Designing a minibinder against a RelE/ParE family toxin

The target is a type II toxin-antitoxin system RelE/ParE family toxin from Levilactobacillus.

Target sequence: MKYNLQISMDIVRDLENLNDYLTQYFSAEVAKKSLQVIVDAYQLLAEFPNQGLVIQELTSLMLIYYRLILPRNVIFYTVNSSERVVSLQRLFSHKQDMMKIFKEWLNVQDRLDGFQS

Starting binder: EEEELEELRGLISQLIDAARRGGENYRPEIRRILYRMYRVLEKLPDSGDVSSIKSDVASAIEKSSELSNPDEILLMVLFLRFALNAFFYVRR

Folding the sequences together gives this model.
């Protein structure tokens, strides 16, 4: 019953930035351990896609927006139940203005993908 | 020892390129690179950090036979790059 996991190129960059940050300010071993927690969480989302907190203002009948709160990070993702897809969108630290950044990012993505710009 | 470390840097670069490219034969290519990485690591003297990274590569080999989704494989390969970064950091 696993959902298909998809990742954005932006979450790839988010992971790289987090690795660089933790390596610089702590150590490469701390970075590895922290990223393992996040990777494990991604795998669990494929089995339990609805475990996050719904972001009501972004959610529609076809696409549910979630955030999954981890000890030091938040994962923003979507679930498409009809296609059985979990799409990982962004990864933030708790110290960022996450909702503002995510909403602005979605607006830019919509302009790049849409024909209304 | 330096030869082995330089080969590992080349192999992880090849692995990332293969994972990003995808293609019909990406799984056999990724698995071949992973086995080469493991054999290179076997040449290094035993230590905690060598054992740790060998375990990570072995896990990647196992997952590469189970995962069919290219994005899941890319995530696995990215984690392996981060693990190798930690391995190189310890040895500098």

All structures and changes in binding described here are computational predictions, and none has been checked by experiment.

The first variant, N85R/Y89E, is predicted to bind more tightly than the starting binder. Both mutations lie in binder helix 4. N85 only grazes target N19 and A28, whereas the longer, positively charged arginine forms a salt bridge with target D20 and rests against target T23. Position 89 touches target A28 as either tyrosine or glutamate. The new charge pair is the likeliest source of the gain, although the mutations are not tested separately. This variant becomes the template, the best design so far, on which further mutations are made.

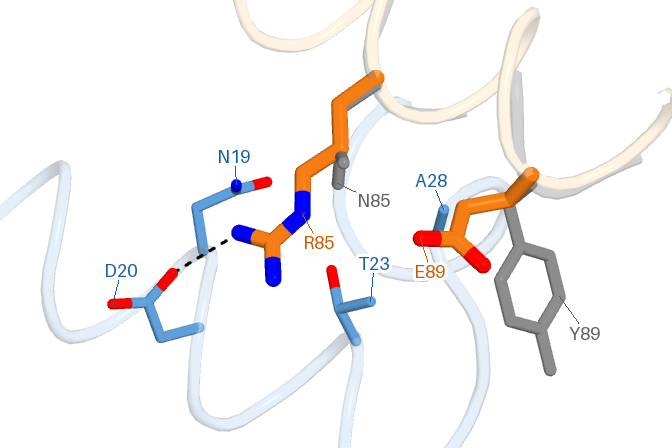
N85R/Y89E near target N19, D20, T23 and A28, with old side chains in gray, new ones in orange and target residues in blue. Here and below, any dashes link polar atoms that lie close in one sampled model; only those that persist from model to model count as bonds in the text.

S55A/F79A/A83N is predicted to weaken binding sharply. In the template, binder S55 in helix 3 has no stable contact with the target. In helix 4, F79 lies against target K32 and Q36, and A83 against target K32. The variant has no reliably modelled pose, so its contacts are unknown. Losing the large phenylalanine ring plausibly removes a good deal of buried surface.

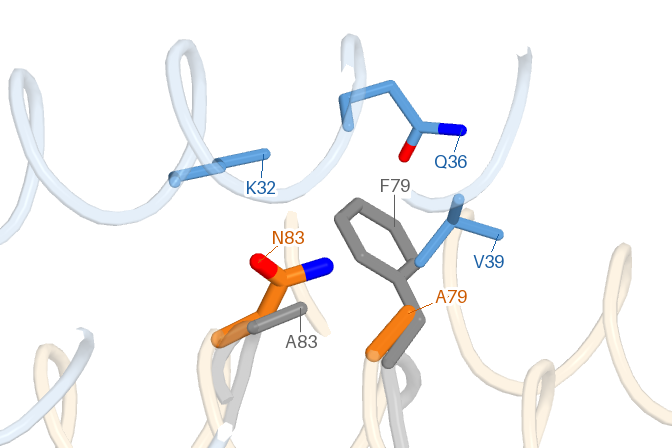
F79A and A83N with target K32, Q36 and V39.

L75V/F79G/R85I is computed to be highly unfavorable, and its placement on the target is uncertain. Valine shortens the side chain that meets target Y42, glycine removes the ring at binder position 79, and isoleucine cannot form a salt bridge with target D20. Glycine also tends to destabilize helices. Any of these could contribute.

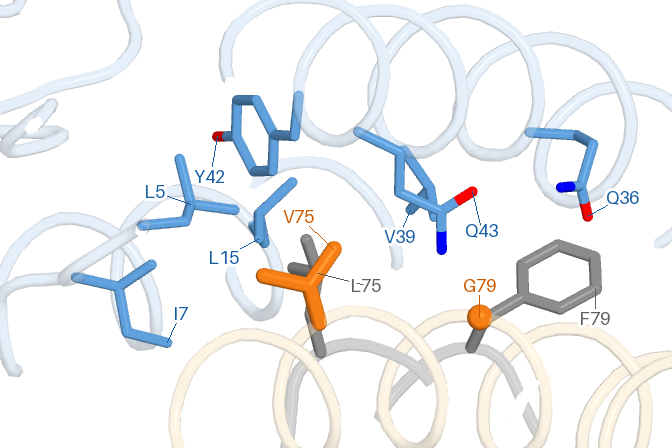
L75V and F79G with target L5, I7, L15, Q36, V39, Y42 and Q43.

For D71E/F82Y, the prediction is much weaker binding. Binder D71, early in helix 4, touches target Q6 and I7 and hydrogen-bonds to the I7 backbone. Binder F82 sits among target L15, E16, N19 and L35. The variant gives no dependable pose. Both mutations look conservative, but an extra methylene may misalign a backbone hydrogen bond, and an added hydroxyl may be hard to accommodate beside leucines.

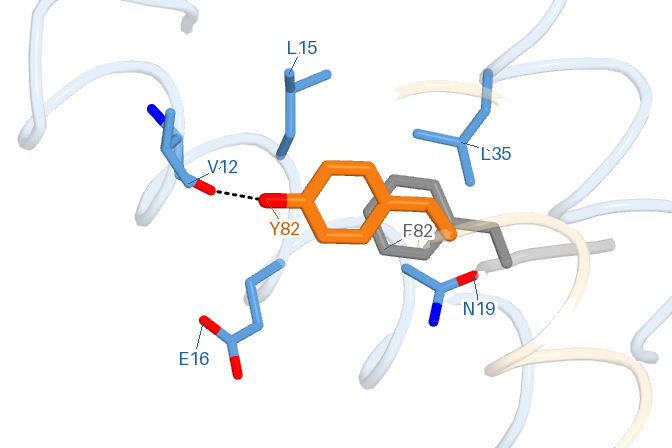
F82Y with target V12, L15, E16, N19 and L35.

E72P/F82L is predicted to diminish binding greatly, with no convincing bound arrangement. In the template, binder E72 lies against target L5. Proline restricts the backbone near the start of helix 4, while leucine keeps position 82 hydrophobic but gives up the flat ring. The result cannot separate a backbone problem from a packing problem.

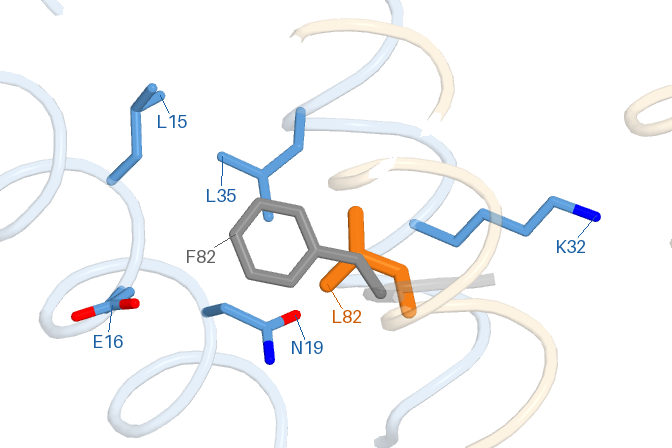
F82L, laid onto the template's pose, with target L15, E16, N19, K32 and L35.

N69S/A83N is predicted to bind far more weakly. Serine at binder loop position 69 keeps the hydrogen bond to the backbone of target L5, and N83 still touches target K32. The differences appear elsewhere: binder F79 trades target K32 and Q36 for L15, and binder A86 loses target A28. A larger residue at 83 may disturb how helix 4 sits, but these contacts do not clearly explain so large a loss.

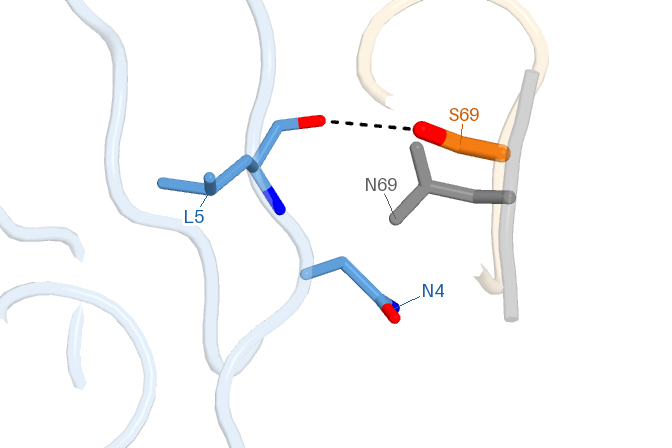
N69S with target N4 and L5.

E72V/L78V/R85K is computed to be strongly unfavorable, and no trustworthy pose emerges. The template uses these binder positions to contact target L5, V12, and D20 and T23, respectively. Valine is shorter than either residue it replaces and is a poorer helix former. Lysine retains the charge at 85 but may not reproduce arginine's reach and hydrogen bonding.

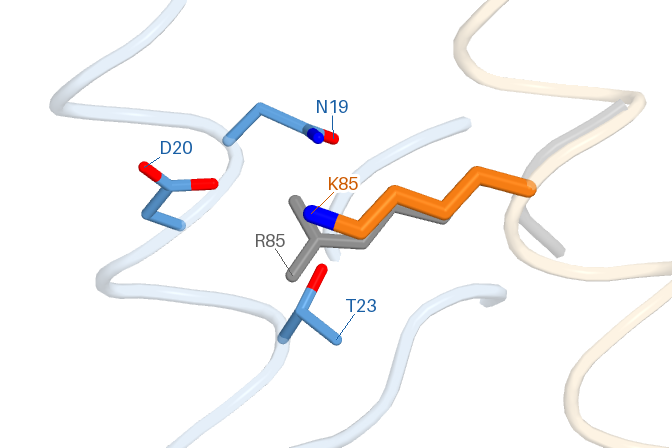
R85K, laid onto the template's pose, with target N19, D20 and T23.

L78F/F82S/R85S is predicted to weaken binding severely. It enlarges the side chain facing target V12, puts a small polar group where a ring met target L15 and L35, and removes the charge paired with target D20. No pose can be assigned with confidence. A phenylalanine one turn earlier apparently does not make up for the other changes, and may itself fit poorly.

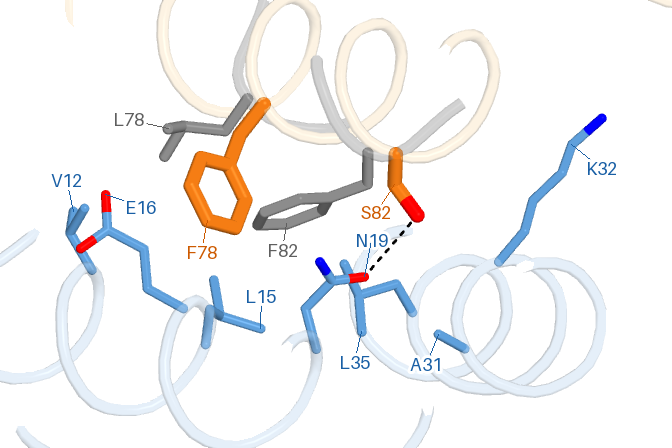
F82S and L78F with target V12, L15, E16, N19, A31, K32 and L35.

With D56K/A83W, binding is predicted to be much diminished. Binder D56, in helix 3, forms a salt bridge with target K32. Lysine reverses that charge and only brushes target Q36. W83 touches target K32 and V39, but binder S52 loses its hydrogen bond to K32, and binder F79 exchanges target K32 and Q36 for Y42. Charge repulsion and crowding around the target lysine are both reasonable explanations.

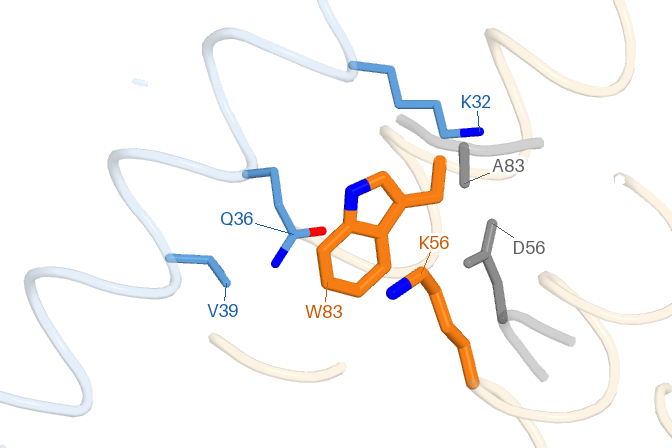
A83W and D56K with target K32, Q36 and V39.

G22R/R81K is predicted to strengthen binding. Binder position 22, in a loop, makes no lasting target contact before or after. Position 81, in helix 4, forms a salt bridge with target E16 as either arginine or lysine. The contacts therefore do not explain the gain. Both mutations are carried forward into the new template.

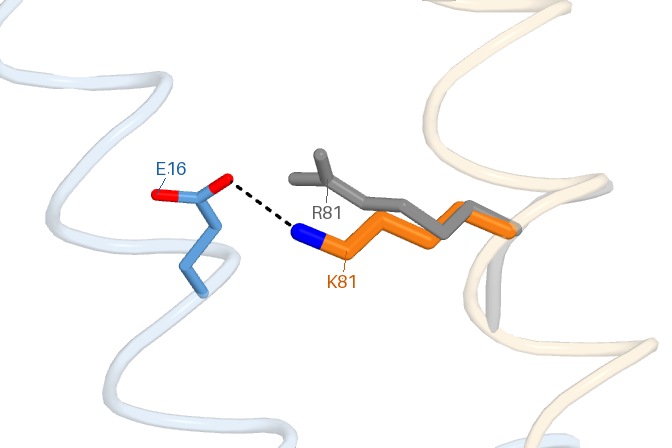
R81K with target E16.

E72F/F82N is predicted to bind much more weakly than this template, and its pose is unresolved. A bulky ring replaces the glutamate beside target L5, and a small amide replaces the ring beside target L15 and L35. Asparagine is probably a poor partner for these leucines, though either mutation could be responsible.

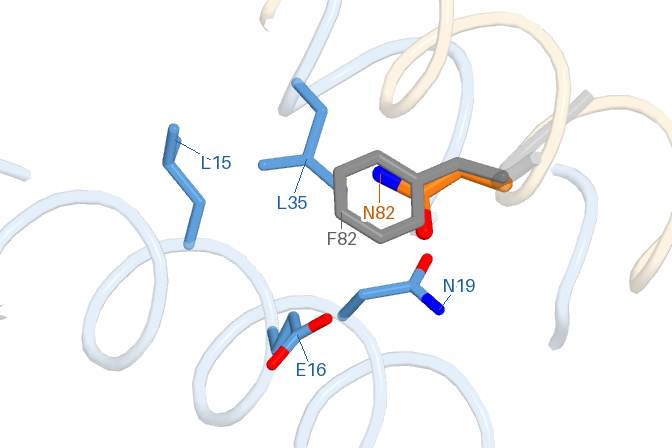
F82N, laid onto the template's pose, with target L15, E16, N19 and L35.

L78R/F82Y is computed to be very unfavorable. Binder R78 gives up packing against target V12 for a salt bridge with target E16. Y82 also hydrogen-bonds to E16 but loses target L15. Binder R85 gains a hydrogen bond to target N19, while binder R20, in helix 1, loses its salt bridge with E16. The new polar contacts seem not to repay the lost hydrophobic packing, perhaps because polar groups must shed water to make them.

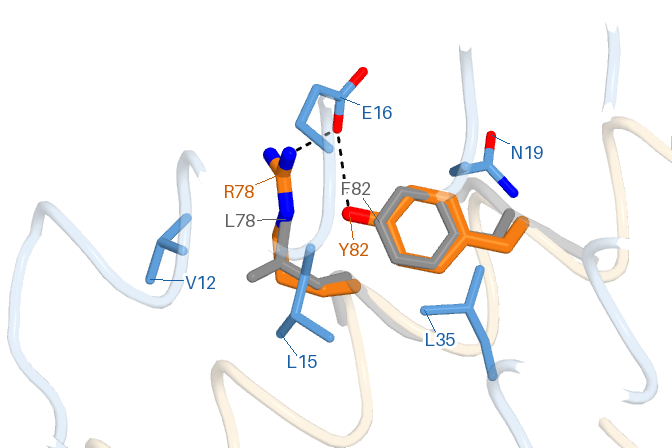
F82Y and L78R with target V12, L15, E16, N19 and L35.

D71S/L74Y/K81R is predicted to weaken binding considerably. Binder S71 hydrogen-bonds to the backbone of target L5 instead of I7 and no longer packs against Q6 and I7. Y74, in helix 4, touches target I7 as leucine did, and R81 keeps the salt bridge with target E16. Binder E72 gains a salt bridge with target K2, but binder R20 loses target E16 and binder A86 loses target K32. The altered grip on the target strand is a plausible cause.

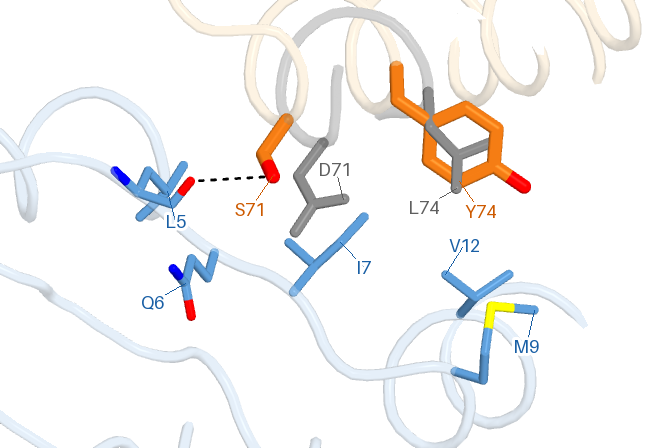
D71S and L74Y with target L5, Q6, I7, M9 and V12.

L74Y/A86I/V90A is predicted to boost binding. Binder Y74 again touches target I7. Isoleucine at 86, late in helix 4, keeps target A28 and K32 and adds A31, while A90 lightly meets A28, where valine had no steady contact. Binder F79 gains target I38 and Y42. Binder R20, A83 and R85 lose their contacts with target E16, K32 and T23, respectively.

Better hydrophobic packing probably outweighs these losses, although no single mutation can be credited. Since L74Y also appears in the preceding variant, its presence alone does not decide the outcome. All three mutations enter the template.

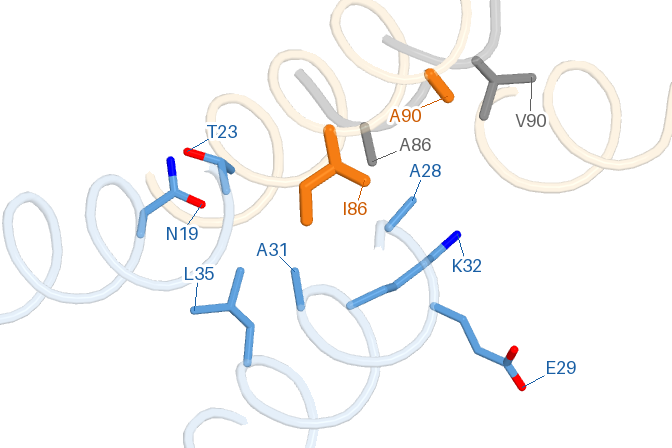
A86I and V90A with target N19, T23, A28, E29, A31, K32 and L35.

K81R/F82A/A83N is predicted to bind more weakly, and the binder shifts on the target. Binder R81 pairs with target D20 instead of E16. A82 touches target K32 in place of the site around L15 and L35, and N83 hydrogen-bonds to K32. Binder R20 and Y74 pick up target E16, and binder F79 picks up target Q36. However, binder S52 and D56 release target K32, and binder N69 releases the target L5 backbone. Removing the ring seems to permit a different, less favorable fit.

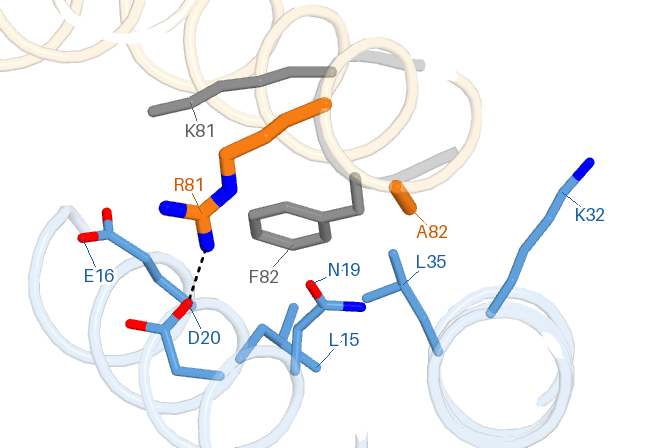
F82A and K81R with target L15, E16, N19, D20, K32 and L35.

K81R/A83N is computed to be highly unfavorable. Binder R81 keeps the salt bridge with target E16, N83 only skims target K32, and binder F79 loses target I38. These modest changes do not account for the size of the loss. The same pair is less costly when combined with F82A, perhaps because the shifted pose accommodates it better. The effect of a mutation thus depends on its neighbors.

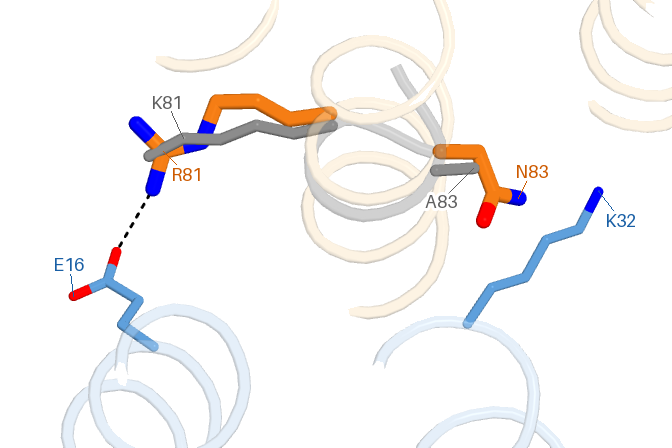
K81R and A83N with target E16 and K32.

N69S/D71S is predicted to diminish binding drastically and yields no reliable pose. In the template, binder N69 and D71 hydrogen-bond to the backbone of target L5 and I7, respectively. Serine can form hydrogen bonds, but it is shorter, and shortening both residues may loosen this end of the interface.

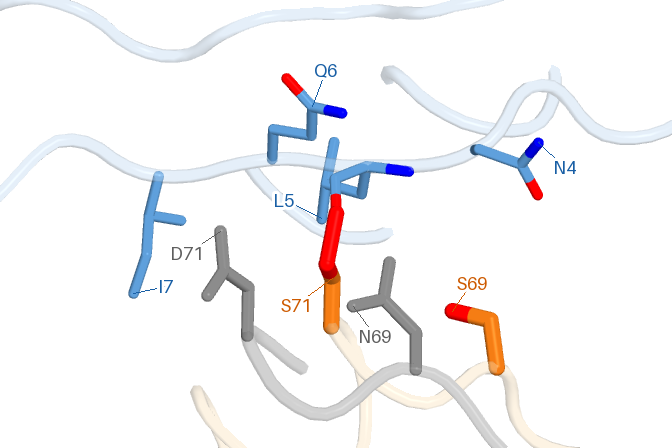
D71S and N69S with target N4, L5, Q6 and I7.

The best design overall is the template carrying G22R/L74Y/R81K/N85R/A86I/Y89E/V90A. It is predicted to bind far more tightly than the starting binder, and its interface is modelled with confidence.

Final binder: EEEELEELRGLISQLIDAARRRGENYRPEIRRILYRMYRVLEKLPDSGDVSSIKSDVASAIEKSSELSNPDEIYLMVLFLKFALRIFFEARR

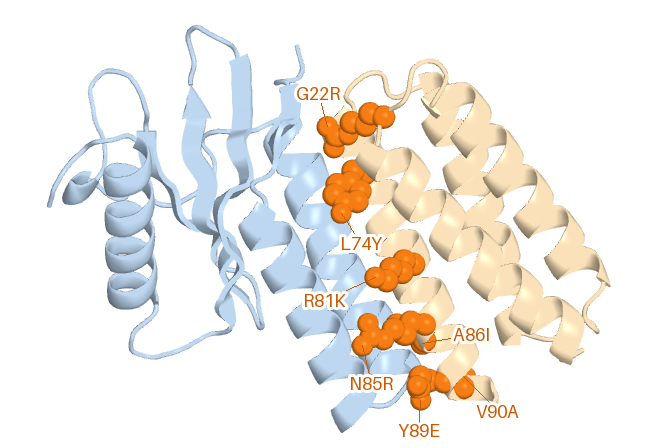
The whole final complex, with the target in pale blue, the binder in pale orange and side chains that differ from the start as orange spheres.

For this target, the predictions favor a helix with a hydrophobic face and well-placed polar groups around it. In the binder, F79 covers target L15, L35, I38, V39 and Y42, and F82 covers target L15, E16, N19 and L35. Binder Y74, L75 and L78 extend the face over target I7, Y42 and L15. At the far end, isoleucine at 86 suits target A28, A31 and K32.

Around this face, the predictions favor keeping binder N69 and D71 for hydrogen bonds to the target strand backbone, with E72 against target L5. They favor positive charges opposite the target's acids, binder K81 for E16 and binder R85 for D20. Target K32 is served by an acid at binder position 56 and a hydrogen bond from binder S52.

The changes to avoid are those seen only in variants predicted to lose binding: shrinking F79, replacing F82 even with tyrosine or leucine, replacing N69, D71, E72, L75, L78 or R85, enlarging A83, and reversing the charge at binder position 56. Because every variant combines mutations, these preferences are inferences from the pattern of results.